How do you grip a surface that is greasy in one place and charged right next door? That is the problem posed by this site on the phosphocarrier protein HPr from Eubacteriales. A helix presents isoleucine and methionine side chains, while nearby strands and loops bring arginine, histidine and aspartate. The binder is an antibody Fv. Every structure here is computed, and every outcome reflects a prediction model's assessment of the interface rather than a measurement.

The target: MTTRKVIAADIESRYEAPGAELVRIACQFQSRIMLKSGDMHINAKSIMGMMAFRPSKGMEIEITAEGDDEEEAVIGIEAFLKNDQVR

The starting antibody: VH: QVQLQQSGPRLVRPSQTLSLTCAISGDSVSSSPIPWSWIRQSPSRGLEWLGRTFYYYSWYNDYAVSVKSRITVNPDTSRNQFTLQLNSVTPEDTALYYCAREELGGNLTGTYFDYWGQGTLVTVSS VL: QSALTQPASVSGSPGQSITISCTGTSSFDITYNGVSWYQQHPDKAPKVLLYEDSKRPSGVSSRFSGSKSGNTASLTISGLQAEDQADYHCSSLDDDQLVVFGGGTKLTVL

In silico complex, binder last:
């Protein structure tokens, strides 16, 4: 199980639907990925959960991944939230 | 005011597909992001949520793990309705089936069902 | 066998207060997601009484109140009346935002 905390960048200026894009990225990994911020605790692969979570600039997000690719999963989610994605 | 009107057969043979329709008035099946759900009730299992369909930039579905391999919930925007298909039924699928509108609440951290169809008792029997 | 545990039955006399509990398991934690409560009379569809643990929709009597502490939600009915005799169901979301109902509680008014 791999856990990392990140402060979200201004992802809303870059994506029309940043929550839906985060779900798409999370679904590329085999690991179970949970996001926590304040009292919210949701599966990163759930579009319903992401509508409630609404990742936005300045939000402190705890990423927890568990599975065979858990380190890659955390790196990928963190990169998206920081606007650090290559490509 | 929102109303949900159910239709479909009341008797289905084992191994066949159970199909039900829920017609919506006073709202739209494509209202974003309102989910539209199917729920069933039996004496042995109580209330059991089966699945939902909803529009949020695209159409999405969520299904209960217990039926995920057999269920499809489809919207029909032209008729303003949504349907349940449950494949390969057994007598354990005998239940009172409801459609319902799922309300997301003010902060989207929970949902509740504010409007329900009248219910359809479906018997799965030889 | 529901992930939300309710007592099978409760009873009370007219004018009393009763409380119905709804408890998640170690694998189903309701701390983060709101609980809703439904009243169901015989041969009728359920009717929502409370959502987001304690909020009442318009038209629901203030005799119905709700709370949540840790992994246990509670519905309290004060000033119990004969028409309160019904089945009561709780519901919440799991971590995947899938809906789960409690097993239900039959309230008898004596």
């Amino acid at each position: 199980m791999t856990t990392r905390k990140v402060i979200a960048a201004d992802i809303e200026s870059r994506y029309e639907a940043p929550g839906a894009e985060l779900v798409r990225i999370a679904c590329q990994f085999q690991s179970r990925i949970m996001l926590k911020s304040g009292d919210m605790h949701i599966n990163a692969k759930s579009i319903m959960g992401m509508m409630a979570f609404r990742p936005s600039k300045g939000m402190e997000i705890e990423i927890t991944a568990e599975g065979d690719d858990e380190e890659e999963a955390v790196i990928g989610i963190e990169a998206f939230l920081k606007n650090d994605q290559v490509r | 005011q929102v109303q949900l009107q159910q239709s479909g057969p009341r008797l289905v043979r084992p191994s066949q597909t159970l199909s039900l329709t829920c017609a919506i008035s006073g709202d739209s099946v494509s209202s974003s992001p309102i989910p539209w759900s199917w729920i069933r009730q039996s004496p042995s299992r109580g209330l059991e949520w089966l699945g939902r369909t909803f529009y949020y930039y695209s159409w999405y579905n969520d299904y209960a793990v217990s039926v995920k391999s057999r269920i499809t919930v489809n919207p029909d925007t032209s008729r303003n309705q949504f349907t349940l298909q449950l494949n390969s039924v057994t007598p354990e699928d005998t239940a009172l089936y409801y459609c319902a509108r799922e309300e997301l609440g003010g902060n989207l951290t929970g949902t509740y069902f504010d409007y329900w169809g009248q219910g359809t008792l479906v018997t799965v029997s030889s | 066998q529901s992930a939300l545990t309710q007592p099978a039955s409760v009873s009370g006399s007219p004018g009393q207060s009763i409380t119905i509990s709804c408890t998640g398991t170690s694998s189903f934690d309701i701390t983060y997601n709101g609980v809703s409560w439904y009243q169901q009379h015989p041969d009728k569809a359920p009717k929502v009484l409370l959502y987001e643990d304690s909020k009442r929709p318009s038209g629901v009597s203030s005799r119905f109140s709700g709370s949540k502490s840790g992994n246990t939600a509670s519905l309290t009915i004060s000033g119990l009346q004969a028409e309160d005799q019904a089945d009561y169901h709780c519901s919440s979301l799991d971590d995947d935002q899938l809906v789960v109902f409690g097993g239900g509680t039959k309230l008898t008014v004596l």

Antibody residues take the prefix H: for the heavy chain or L: for the light chain, and unprefixed residues belong to the target. Numbering is sequential along each chain. Each trial builds on the baseline, the best design so far.

Trial 1 is L:Y32F. Predicted outcome: essentially no change in affinity. In CDR-L1, L:Tyr32 rests against Asp39 and His41, and phenylalanine does the same, suggesting that the hydroxyl adds little. The baseline stays.

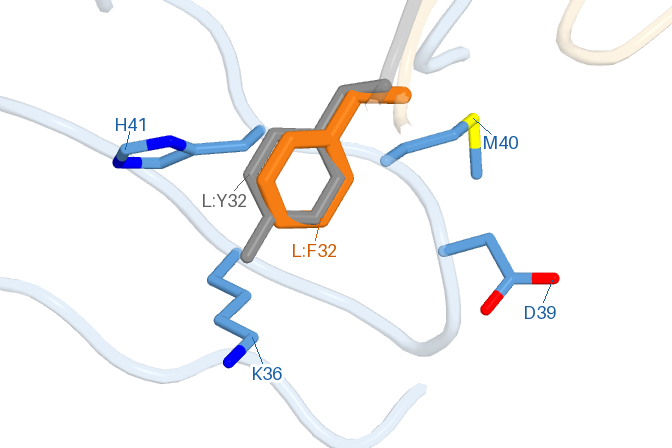
L:Y32F beside Lys36, Asp39, Met40 and His41, with the old side chain gray, the new one orange and target residues blue. In every panel, a dashed line is a polar contact in that particular model; the discussion ignores those that don't recur across predictions.

What H:L104Y + L:L98N does in trial 2, basically, is leave predicted binding as it was. In CDR-H3, H:Leu104 only grazes Met48, whereas tyrosine packs against Met48 and Ala52 and hydrogen-bonds to the Met48 backbone. Neither L:Leu98 nor L:Asn98 makes steady contact. Elsewhere, the Arg32 salt bridge passes from L:Asp96 to L:Asp95, and light-chain contacts with Asp39 and the Asn43 backbone disappear. Gains and losses may cancel, and neither mutation is kept.

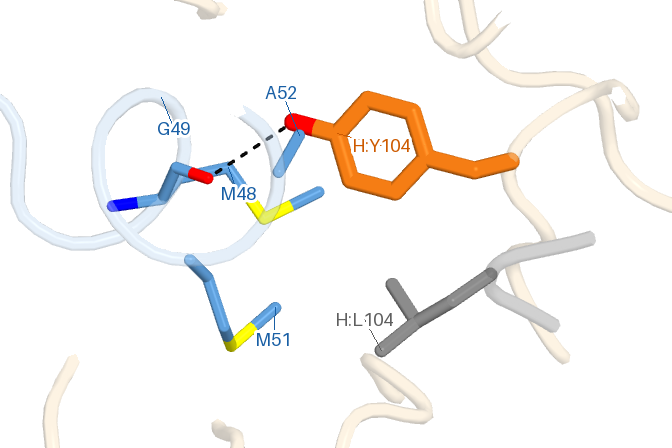
H:L104Y with Met48, Gly49, Met51 and Ala52.

Carrying H:N107P + L:Y32D in trial 3, the antibody is predicted to bind worse than the baseline. L:Asp32 keeps the tyrosine's neighbors but puts a negative charge beside Asp39, which probably repels it. Proline, replacing an unengaged CDR-H3 asparagine, just brushes Met40, and H:Leu108 loses Ala52. Either mutation could be responsible, and both are dropped.

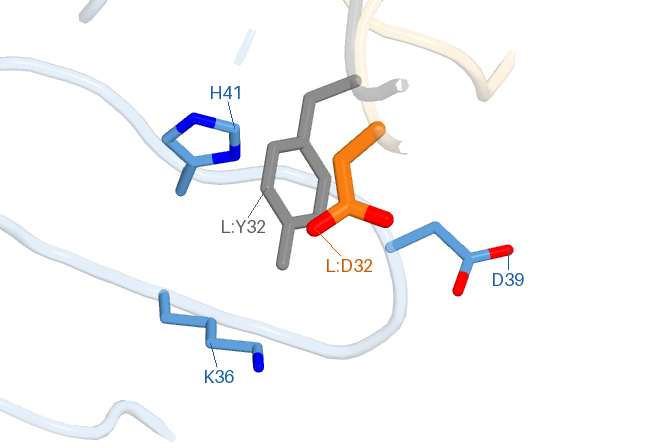
L:Y32D with Lys36, Asp39 and His41.

With H:I34R + H:T109K in trial 4, modelled binding comes out stronger than the baseline's. H:Thr109 in CDR-H3 has no steady partner, but the longer, positive lysine forms a salt bridge with Asp39. Position H:34 in CDR-H1 makes no lasting contact before or after. The bridge is the visible explanation, though an indirect contribution from the arginine is possible. Both mutations enter the baseline.

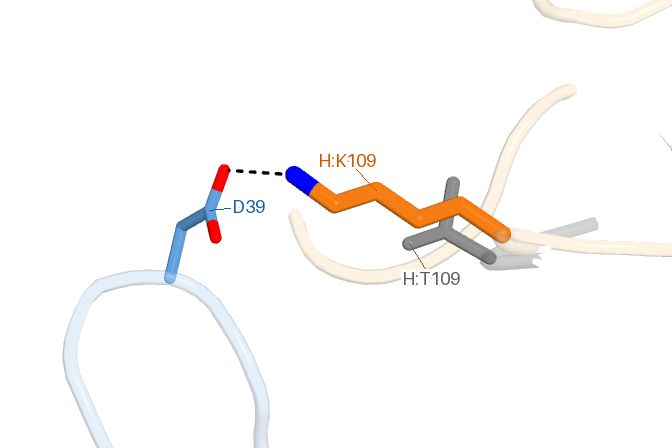
H:T109K with Asp39.

Trial 5, L:Q97D, underperforms the baseline in the prediction. In CDR-L3, L:Gln97 lies against Met48 and Gly49. Aspartate retains Met48 and hydrogen-bonds to Ser46 and the Gly49 backbone. However, H:Lys109 loses its salt bridge, H:Leu108 leaves Ala52, and L:Asp95 loses its backbone bond with Asn43. Those losses apparently outweigh the new bonds, so glutamine stays.

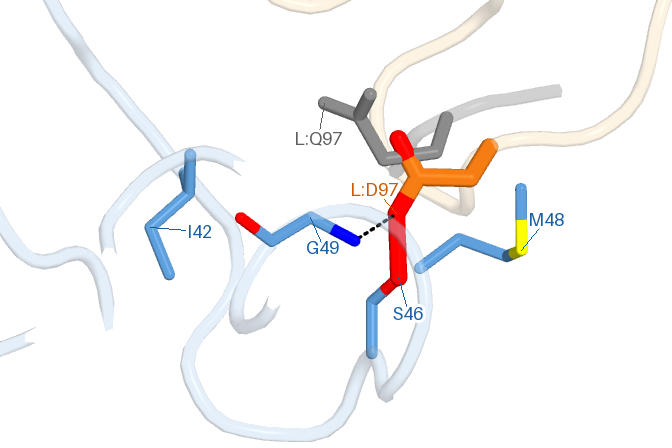
L:Q97D with Ile42, Ser46, Met48 and Gly49.

Trial 6 is L:Q97M. Predicted outcome: a gain in affinity. Methionine covers Met48 and Gly49 as glutamine does, but without a polar amide, which may suit this greasy patch. Meanwhile, H:Lys109 trades its salt bridge for packing on Ile42 and a hydrogen bond to the His41 backbone, and His41 exchanges its L:Tyr32 contact for a bond with L:Asp95. Methionine joins the baseline.

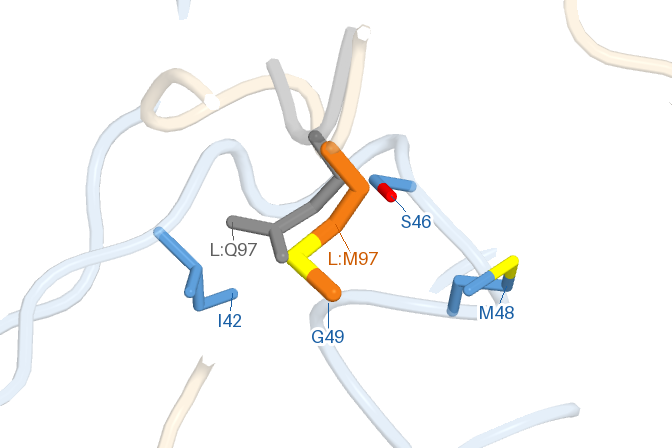
L:Q97M with Ile42, Ser46, Met48 and Gly49.

What H:Y56I + L:D96S + L:M97I does in trial 7 is sharply reduce predicted binding. In CDR-H2, H:Tyr56 spans Ile47 and Met51, while isoleucine reaches only Met51. L:Ser96 keeps the Asn43 bond and adds one to Ser46, but hands the Arg32 bridge to L:Asp95. L:Ile97 retains methionine's partners, while H:Lys109 slips off Met40 and Ile42. Thinner hydrophobic packing is a plausible cause, and all three mutations are discarded.

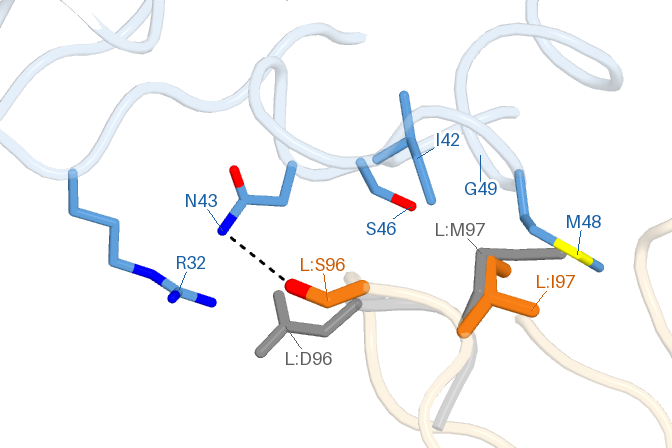
L:D96S + L:M97I with Arg32, Asn43, Ser46, Met48 and Gly49.

Carrying H:K109T + L:M97E in trial 8, the antibody is expected to bind less well than the baseline. Threonine touches His41 but gives up lysine's backbone bond there and its packing on Met40 and Ile42. Glutamate keeps Met48 and bonds to Ser46, but loses Gly49. The reduced coverage probably matters, and the baseline stands.

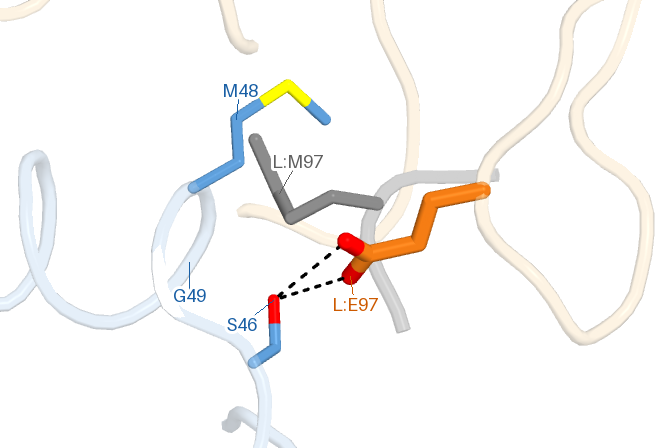
L:M97E with Ser46, Met48 and Gly49.

With H:F54Y + L:M97D in trial 9, computed binding comes out far weaker than the baseline's. Either ring at H:54, in CDR-H2, contacts Ile47, Met48 and Met51, but a hydroxyl may be costly in such nonpolar company. L:Asp97 again bonds to Ser46 and Gly49, while H:Lys109 and L:Asp95 lose their hydrogen bonds to His41. The two effects cannot be separated, and neither mutation is kept.

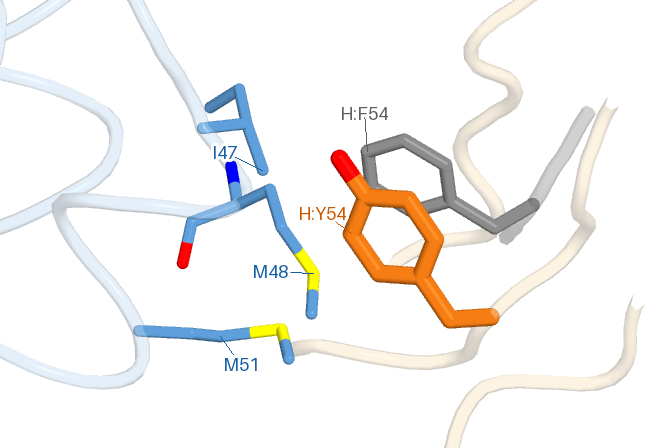
H:F54Y with Ile47, Met48 and Met51.

Trial 10, H:L104F + H:K109N + L:M97D, is predicted to outperform the baseline. Where leucine merely skims the helix, H:Phe104 packs against Met48, Met51 and Ala52. H:Asn109 keeps only Ile42 among lysine's partners, and L:Asp97 makes its Ser46 and Gly49 bonds. H:Tyr56 also gains Ala20.

Aspartate at L:97 appears in two earlier losses, so its surroundings seem to matter. Fuller packing by phenylalanine may make the difference, but no variant isolates it. All three mutations go into the baseline.

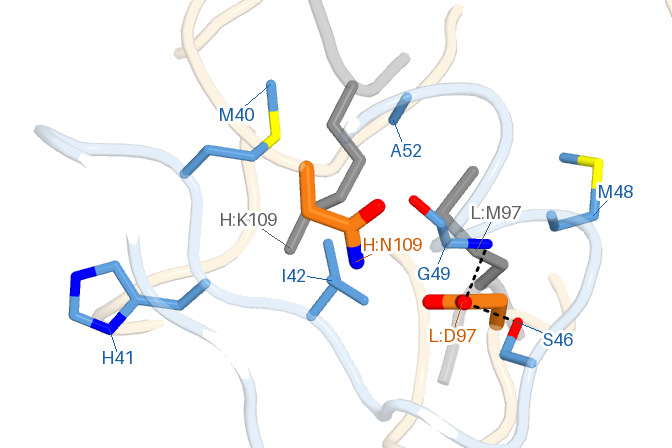
H:K109N + L:M97D with Met40, His41, Ile42, Ser46, Met48 and Gly49.

Trial 11 is H:S58P + H:G106T. Predicted outcome: a large loss of affinity. The contacts do not explain it: H:58 has no steady partner and H:106 only brushes Met40, before and after. Adding proline and removing glycine both restrict the backbone, which could disturb CDR-H2 or CDR-H3. Both are dropped.

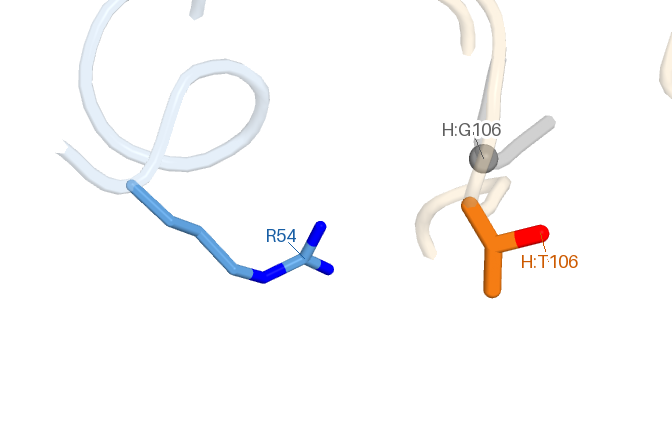
H:G106T with the target's Arg54.

What H:Y56L + H:F104W does in trial 12 is greatly weaken modelled binding. Leucine keeps Ile47 and Met51 but loses Ala20. Tryptophan gains Ile42 and Gly49 while leaving Met51, and the antibody shifts on the target. H:Asn107 finds new contacts, but H:Asn109 loses Ile42 and L:Asp97 loses its Gly49 bond. The larger ring may crowd the site, although leucine could share the blame. The baseline holds.

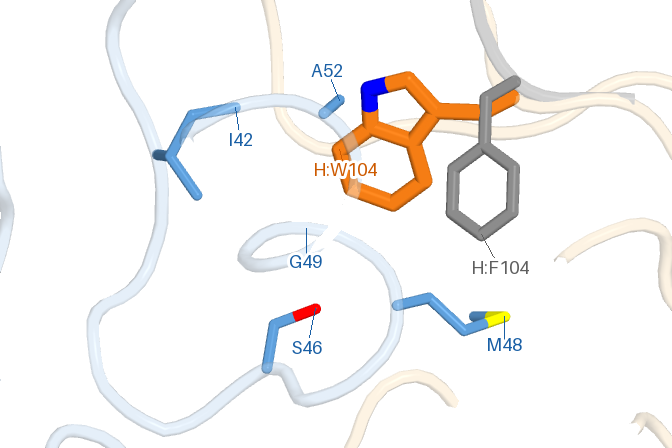
H:F104W with Ile42, Ser46, Met48, Gly49 and Ala52, the old antibody overlaid on the new pose.

Carrying L:L98R in trial 13, the antibody is predicted to bind far worse than the baseline. Neither side chain at this CDR-L3 position touches the target steadily, so contacts offer no explanation. Asparagine seems tolerated here in trial 2, which suggests that arginine's charge or length unsettles the antibody itself. Leucine stays.

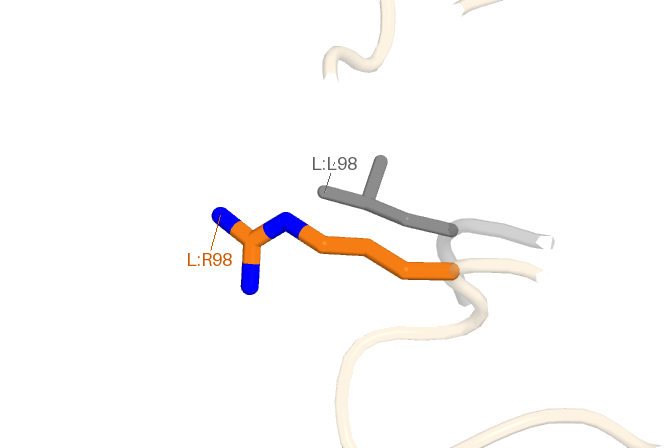
L:L98R, with no target residue near enough to draw.

With H:E102F + H:N107K + L:Y32V in trial 14, predicted binding comes out much weaker than the baseline's. In CDR-H3, H:Phe102 packs against Met48, which glutamate hardly reaches, but H:Phe54 loses that same residue, so the rings may compete. H:Lys107 swaps faint contacts with Asp39 and Met40 for one with Ala52, and L:Val32 retains little of tyrosine's hold on His41. None is carried forward.

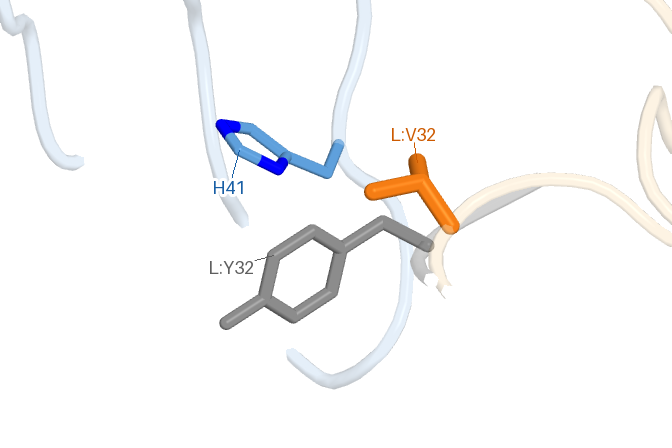
L:Y32V with His41.

Trial 15, H:N107P + H:N109D, falls far below the baseline in the prediction. Proline only grazes Met40, and aspartate replaces asparagine's packing on Ile42 with glancing contacts. H:Tyr56 also loses Ala20 and Ile47. A stiffened loop or a negative charge near nonpolar residues could be at fault. The baseline is unchanged.

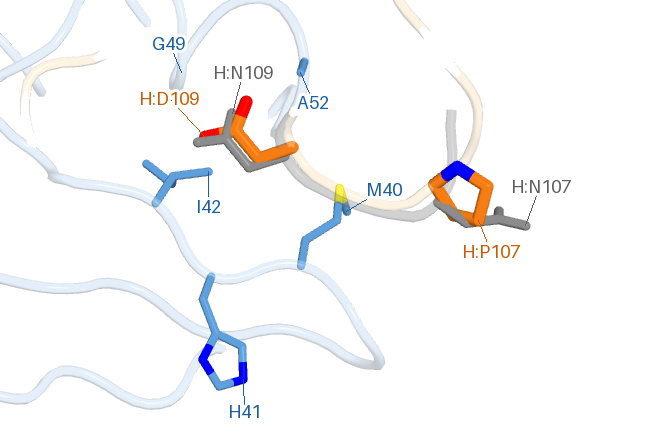
H:N107P + H:N109D with Met40, His41, Ile42, Gly49 and Ala52.

The best design overall comes from trial 10. It differs from the start by H:I34R + H:L104F + H:T109N + L:Q97D and is predicted to bind far better, with a confidently modelled interface.

Its sequence: VH: QVQLQQSGPRLVRPSQTLSLTCAISGDSVSSSPRPWSWIRQSPSRGLEWLGRTFYYYSWYNDYAVSVKSRITVNPDTSRNQFTLQLNSVTPEDTALYYCAREEFGGNLNGTYFDYWGQGTLVTVSS VL: QSALTQPASVSGSPGQSITISCTGTSSFDITYNGVSWYQQHPDKAPKVLLYEDSKRPSGVSSRFSGSKSGNTASLTISGLQAEDQADYHCSSLDDDDLVVFGGGTKLTVL

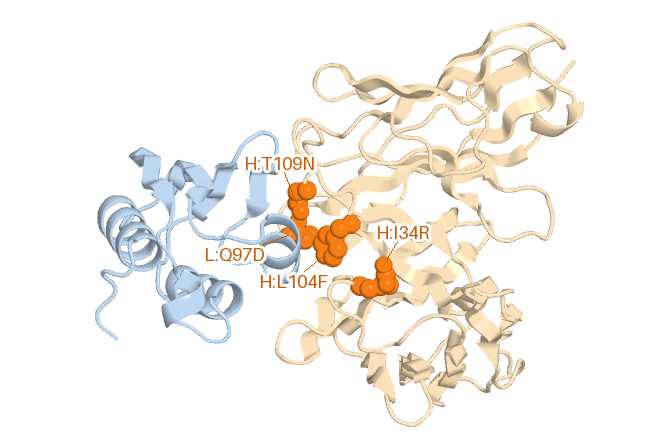
The final complex, with the target pale blue, the antibody pale orange and side chains that differ from the start as orange spheres.

So what does HPr want from a binder? The predictions favor broad hydrophobic coverage of Ile47, Met48 and Met51. H:Phe54, H:Tyr56 and H:Phe104 supply aromatic surfaces, supported by H:Pro33, H:Pro35, H:Arg52 and H:Tyr60. Around that core, they favor matched polar partners: an acidic CDR-L3 residue for Arg32, and hydrogen bonds to Asn43. L:97 can offer methionine for packing or, alongside H:Phe104 and H:Asn109, aspartate for Ser46 and the Gly49 backbone. Lysine or asparagine serves at H:109, and tyrosine or phenylalanine at L:32.

The predictions disfavor arginine at L:98, even without direct contact. More tentatively, since these mutations come in combinations, they argue against negative charge at L:32 or H:109, aliphatic replacements for H:Tyr56, a hydroxyl at H:54, extra bulk at H:102 or beyond phenylalanine at H:104, and stiffening the heavy-chain loops.